Q: How can a small protein grip a surface that mixes greasy side chains, charged groups and backbone needing hydrogen-bond partners? The target is D-aminoacyl-tRNA deacylase from Pteridaceae, and the design is a 78-residue minibinder.

Target: MRALVQRVRSARVEVDNHIITEIGPGLLVLVGFTHTDSLLDAESISKKILRLPLFASKETEYPLDLNVMQKNYELLLVSQFSLYGVFKGNRLDFHGAMPSEQAKPIYEALVEIFCQQYDPGRVKDGKFGIKRQVFAVNDGPLAIQLDSESNE

Starting binder: DALEKALEKFKEKAKEFAKNATKFELTKIVLGKDPSGEEYFLFELILVTKEGDEEEVYSLFAIYDKDQELVDLIITKN

Structure prediction before any mutation:
Amino acid sequence: MRALVQRVRSARVEVDNHIITEIGPGLLVLVGFTHTDSLLDAESISKKILRLPLFASKETEYPLDLNVMQKNYELLLVSQFSLYGVFKGNRLDFHGAMPSEQAKPIYEALVEIFCQQYDPGRVKDGKFGIKRQVFAVNDGPLAIQLDSESNE
Amino acid sequence: DALEKALEKFKEKAKEFAKNATKFELTKIVLGKDPSGEEYFLFELILVTKEGDEEEVYSLFAIYDKDQELVDLIITKN
């Protein structure tokens, strides 16, 4: 399970020019699923994301000192199958990406895991499998790539 | 061809987003294929707007399907 974690001043999801969900300061999390992913991968990657020190502290003035939970910031989760793209010659191949029908229940479970590990009021669901637009205002920019199978 | 049609739709979408853009730079065109053999077109574009003395830089990432329908669009203000 792969994630691209972006520090944002704000982010939102729109469908047909209507905002369906939004966050203020926090994290935009793009997540991709591979064929072997399970709820164990979802629990692993959610813990890593929530514990990333990505925000400044008033006490130390360190730019990367506090995680999203310590800041009481929000998290917007969005599925992104292209995170499992690999080059075959001059083309991207997504053979490693889990089919959407199989990925949907794992995505929905991941949203629930974030709600249980953090705060349901601060975790926003970007809705799996809809045609939508994502708008984000970067804070930095700062982006971190994570993998549930990595020891990093 | 399908790629050119999708690219024109993406350029129109980018212009719709930022009518006051002073720069459009297409930075990536990639063809992709999913496990079922379905083709996708992935585009990246940098656009710059100017309001008074302030410049805003946006990154646009889009995925279009073989029928030139927008599957995903991410717009990021930098």

A: The binder's fourth strand pairs with the backbone of target Val134, Ala136 and Asn138, while other segments cover target Phe81, Leu92 and Phe94. All structures and binding effects here are computed predictions, not measurements.

Q: The first step is Lys33→Glu/Glu69→Gln. Binder Lys33 sits near positive target Arg91 and bonds to the backbone of target Leu92 and Phe94; binder Glu69 grazes target Lys131.

A: The prediction is about level, so the parent sequence, the best design so far, stays. Glu33 keeps the backbone bonds, and easing the charge repulsion brings no evident benefit.

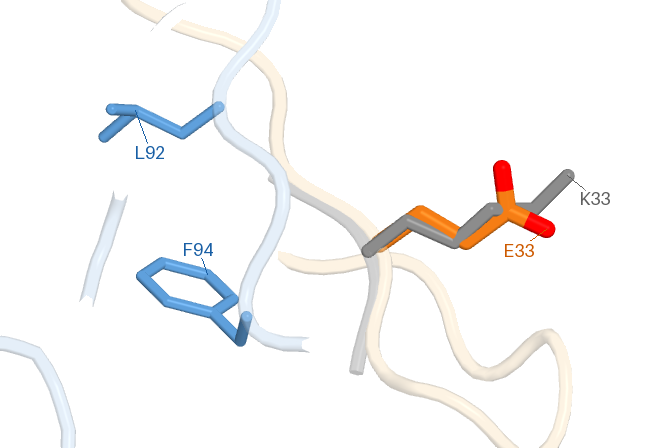
Lys33→Glu, with the old side chain gray, the new one orange, and target Leu92 and Phe94 blue. Dashes in these pictures mark polar contacts in a single prediction; the text counts only contacts that most of the models share.

Q: What about Ile63→Val/Leu70→Lys/Asp72→Leu? Ile63 rests against target Phe81, Leu70 brushes target Lys131, and Asp72 hydrogen-bonds to target Gln80 and pairs its charge with target Arg132.

A: It underperforms badly in silico and is discarded. No reliable complex emerges, but leucine may suit those polar neighbours poorly, and valine may cover the aromatic ring less well.

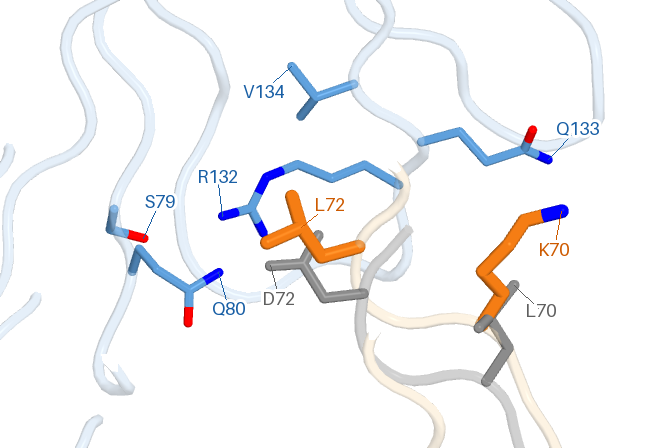
Asp72→Leu/Leu70→Lys near target Gln80 and Arg132.

Q: And Phe17→His/Leu73→Gln? The binder's helical Phe17 meets target Phe135, while Leu73 lies against target Gln133 in the paired strands.

A: That is a predicted loss. His17 keeps its contact, and Gln73 still bonds to the backbone of target Val134 but loses the side-chain packing. Reduced hydrophobic contact at either position could be responsible.

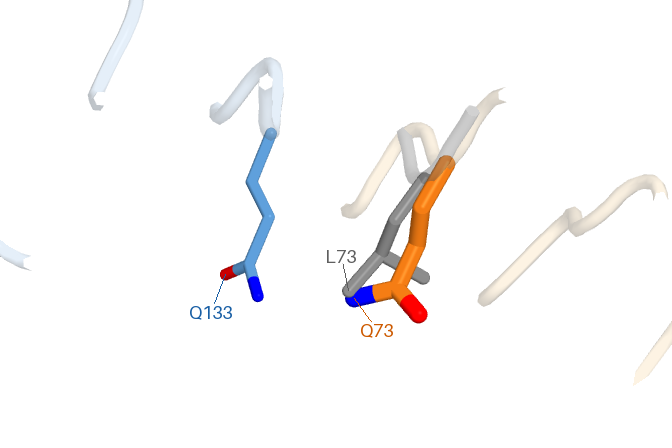
Leu73→Gln beside target Gln133.

Q: Leu31→Phe/Glu69→Asp/Leu73→Ala revisits positions 69 and 73 and adds first-strand Leu31, whose backbone bonds to target Leu92. What happens?

A: It comes out behind in the prediction. Phe31 reaches target Arg91, and new hydrogen bonds form to target Arg132 and Gln133, but binder Lys33 loses its bond to target Leu92. Alanine may bury less surface, though its effect is not isolated.

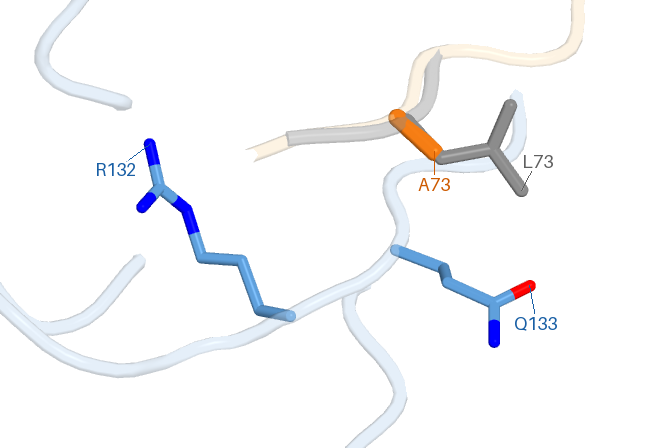
Leu73→Ala with target Arg132 and Gln133.

Q: How does Leu31→Phe/Thr76→Asn fare? Fourth-strand Thr76 touches target Ala136 and Asn138.

A: It is predicted to be tolerated, leaving the parent sequence unchanged. Phe31 keeps its backbone bond, and Asn76 hydrogen-bonds to target Gln6 and Asn138, perhaps an even trade for threonine's packing.

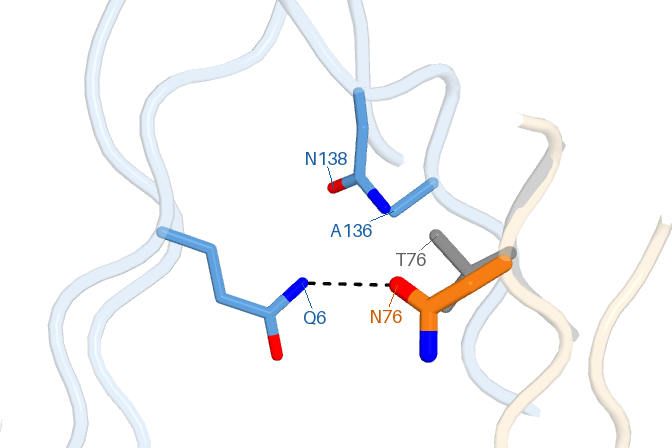
Thr76→Asn among target Gln6, Ala136 and Asn138.

Q: Next is Phe17→Arg/Leu73→Phe/Ile75→Val/Lys77→Tyr. The old side chains cover target Gln133, Phe135 and Val137, and all but Phe17 belong to the paired strand.

A: This is predicted to be damaging, and the binder cannot be placed with confidence. Reshaping so much of that face may disturb the strand pairing.

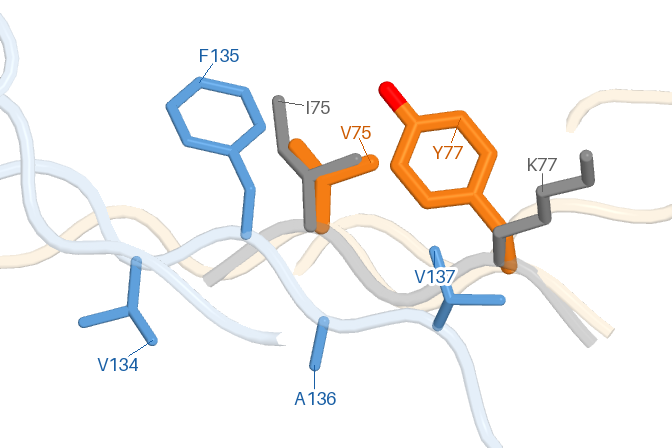
Lys77→Tyr/Ile75→Val along target Val134 to Val137.

Q: What of Val30→Ile/Gly32→Trp/Lys33→Leu/Phe61→Ser? Val30 contacts target Leu92, Gly32 skims target Leu92 and Phe94 where Lys33 bonds, and Phe61 grazes target Gln80 and Ser82.

A: The predicted loss is large, so the starting design remains the parent sequence. With no dependable structure, the cause is uncertain: tryptophan may crowd the strand, or losing phenylalanine may loosen the fold.

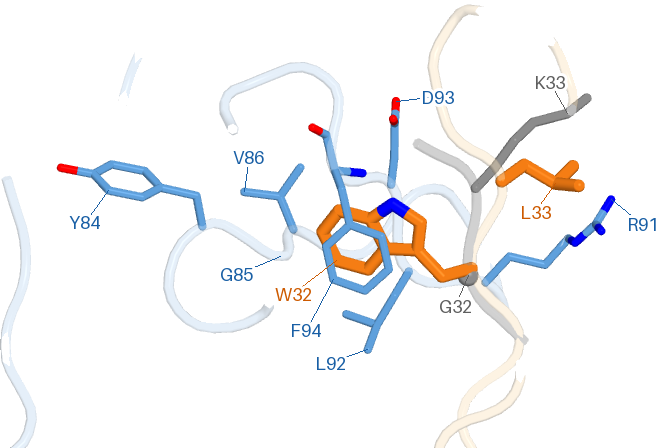
Lys33→Leu/Gly32→Trp laid onto the earlier design's pose, near target Arg91, Leu92 and Phe94.

Q: And Leu31→Glu/Val71→Gln? Leu31 bonds to target Leu92, and Val71 lightly touches target Lys131 and Arg132.

A: This outperforms the parent sequence in silico and replaces it. Glu31 keeps the bond, Gln71 makes only light contact, and binder Leu73 gains a backbone bond to target Arg132. Longer strand pairing may help, as may a negative charge near target Arg91.

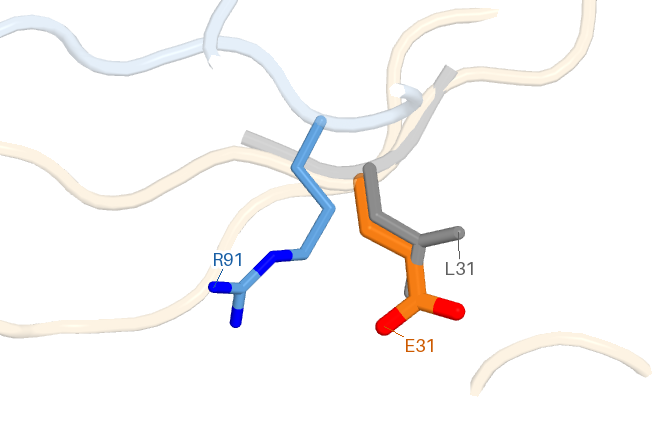
Leu31→Glu beside target Arg91.

Q: Lys5→Glu/Ser36→Asp changes a helix residue and a loop residue, neither in steady contact with the target. What follows?

A: A predicted gain, and both are carried forward. Asp36 hydrogen-bonds to target Ser100, including its backbone, while Glu5 makes no lasting contact. Binder Asp34 and Pro35 settle against target Phe81 and binder Phe61 against target Gln80, although binder Leu42 eases off target Phe94. The carboxylate plausibly anchors the loop at the start of a target helix.

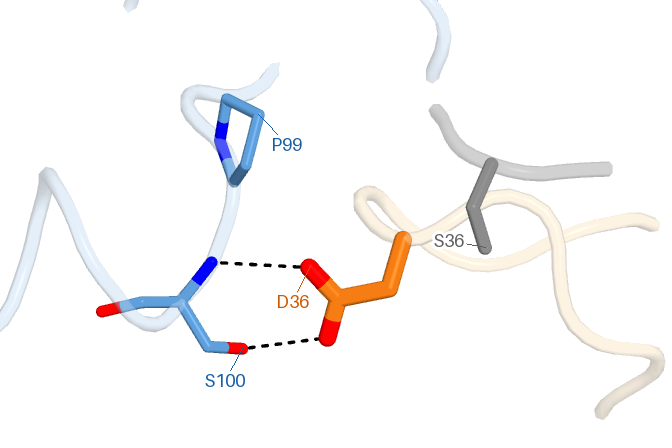
Ser36→Asp with target Pro99 and Ser100.

Q: Consider Phe24→Arg/Tyr40→Ile/Asp72→Ser. Phe24 is off the interface, second-strand Tyr40 now leans on target Phe94, and Asp72 still engages target Gln80 and Arg132.

A: It comes out ahead in the prediction and becomes the parent sequence. Ile40 touches both target Phe81 and Phe94, Ser72 hydrogen-bonds to target Arg132, and Arg24 stays clear; binder Phe61 loses its packing with target Gln80. Isoleucine may fit the aromatic patch better, and the salt bridge at 72 appears dispensable here.

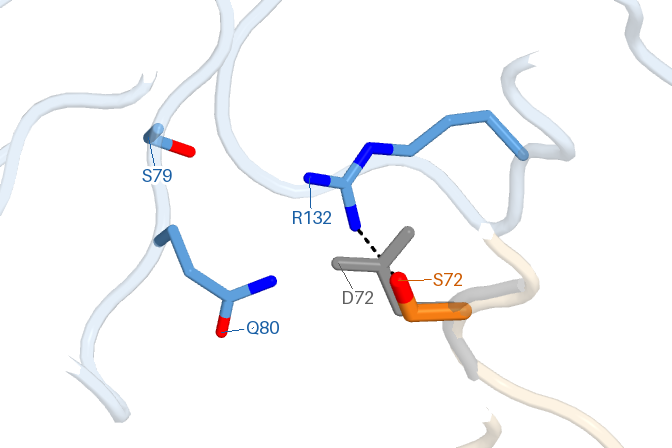
Asp72→Ser near target Ser79, Gln80 and Arg132.

Q: What does Lys13→Arg/Asp36→Ser do? Helical Lys13 just reaches target Gln133, and Asp36 holds target Ser100.

A: It underperforms in silico and is dropped. Arg13 hydrogen-bonds to target Gln133, but Ser36 lets go of target Ser100. A backbone bond is gained at target Leu92 and lost at target Arg132. This supports the loop-anchor reading, though position 36 never changes alone.

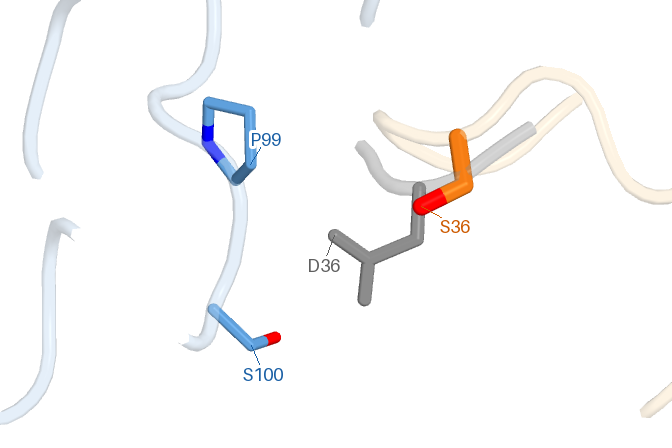
Asp36→Ser with target Pro99 and Ser100.

Q: And Lys19→Pro/Lys28→Leu/Leu42→Val? Neither lysine has a steady target partner, and second-strand Leu42 skims target Leu92 and Phe94.

A: The set is predicted to be advantageous and is kept. Val42 nestles against target Leu92, and Leu28 brushes target Phe87. Hydrophobic fit may improve, or Pro19, away from the target, may stiffen its loop.

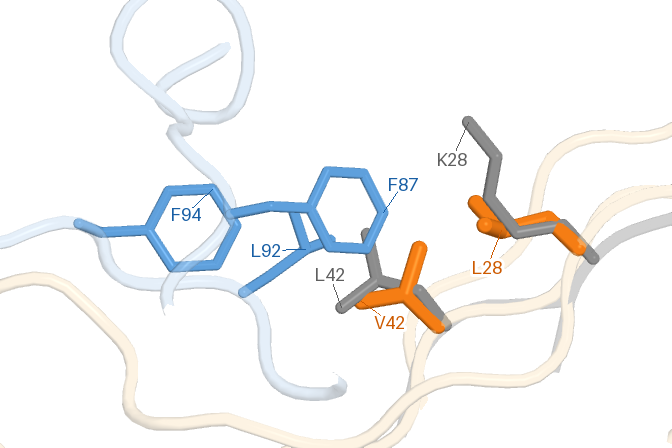
Leu42→Val/Lys28→Leu near target Phe87, Leu92 and Phe94.

Q: How about Lys33→Glu/Glu56→Val/Ser59→Asp? Lys33 now only grazes target Arg91, Leu92 and Phe94; the others, in the third strand, lack steady contacts.

A: The prediction hardly moves, and the parent sequence stands. Glu33 also brushes target His95, while binder Glu39 loses its salt bridge to target Arg91, so small effects may cancel.

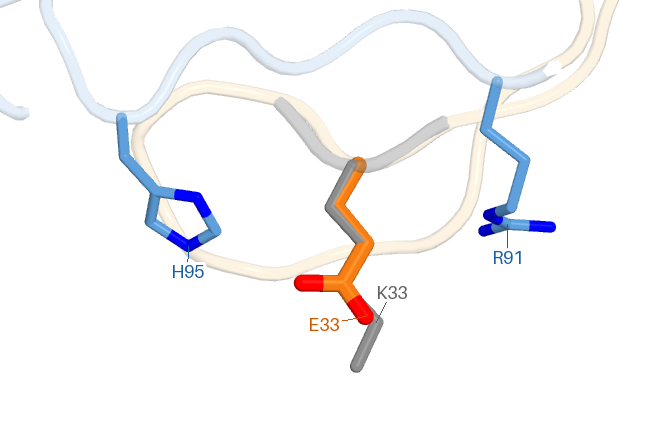
Lys33→Glu with target Arg91 and His95.

Q: Asp1→Asn/Glu16→Asp alters the binder's amino terminus and helix, at positions outside the interface. What is the result?

A: It is neutral in silico and is not kept. Neither conservative replacement gains a target contact.

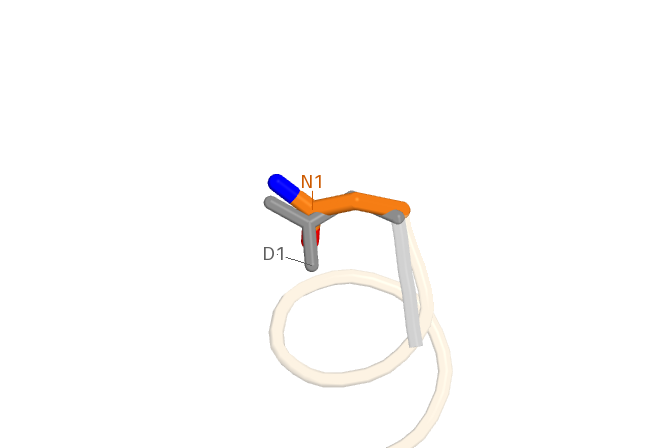
Asp1→Asn, with no target residue close enough to draw.

Q: What about Lys13→Leu/Leu73→Ser/Ile74→Phe/Asn78→Tyr? Lys13 and Leu73 adjoin target Gln133, Ile74 rests on target Leu30 and Val134, and Asn78 hydrogen-bonds to target Asn138.

A: It falls far behind in the prediction and is rejected. Ser73 hydrogen-bonds to target Gln133, Phe74 additionally reaches target Val78 and Gln80, and Tyr78 trades its hydrogen bond for packing against target Asn138 and Pro141. Binder Gln71 and Ser72 lose their holds on target Lys131 and Arg132. The rings may displace the strand, and every step replacing Leu73 fares worse, though always alongside other changes.

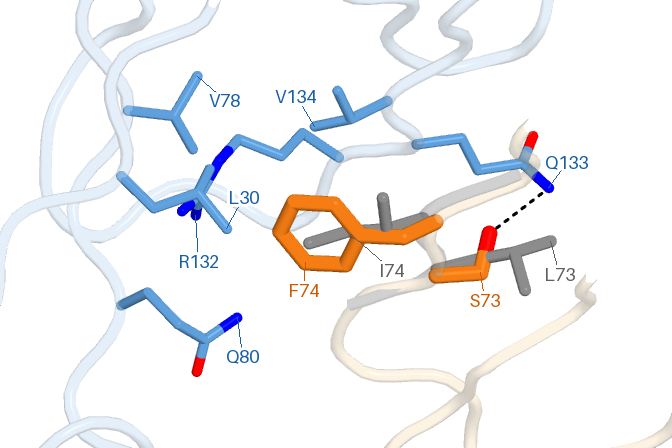
Ile74→Phe/Leu73→Ser among target Leu30, Val78, Gln80, Gln133 and Val134.

Q: And Asp1→Asn/Ile29→Asp/Lys33→Glu/Asp34→Asn? Asp1 and Ile29 lack steady contacts, Lys33 grazes the stretch around target Arg91, and Asp34 lies against target Phe81.

A: This is a predicted gain and is adopted. The contacts stay essentially the same and do not explain it.

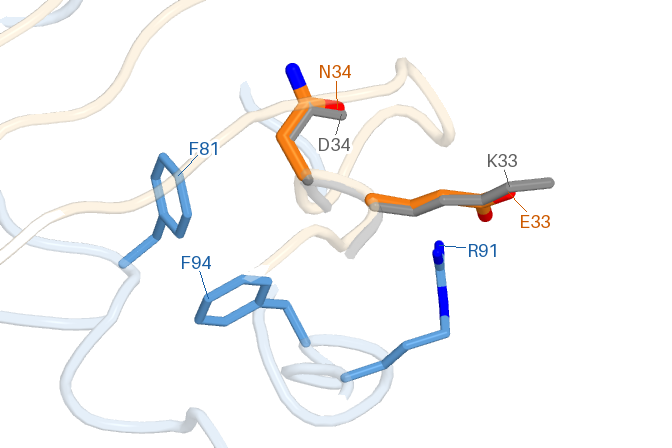
Lys33→Glu/Asp34→Asn near target Phe81, Arg91 and Phe94.

Q: Which design is best overall?

A: That one, which far outperforms the start in silico. Its confidently modelled interface includes a salt bridge from binder Glu31 to target Arg91.

Final binder: NALEEALEKFKEKAKEFAPNATKRELTLDVEGENPDGEEIFVFELILVTKEGDEEEVYSLFAIYDKDQELQSLIITKN

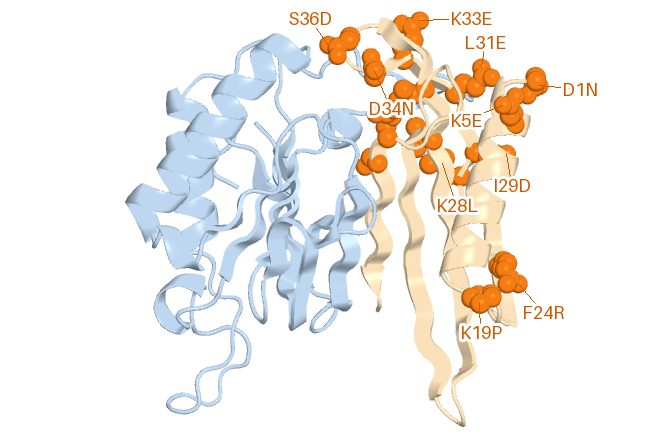
The final complex, with the target pale blue, the binder pale orange and side chains differing from the start as orange spheres.

Q: So what does this target want from a binder?

A: The predictions favor a strand, binder positions 71 to 77, paired with the backbone from target Arg132 to Asn138. It carries aliphatic Leu73, Ile74 and Ile75, supported by aromatic Phe17, with hydrogen-bonding side chains at 72 and 78. They also favor compact hydrophobic residues at binder 30, 35, 40, 42 and 63 over target Phe81, Leu92 and Phe94, and carboxylates at 31 and 36 facing target Arg91 and Ser100.

They disfavor combinations that replace Leu73, put leucine at 72, remove Asp36, or bring bulky rings to 32, 74 or 77. Because the replacements come in groups, these individual preferences remain inferences.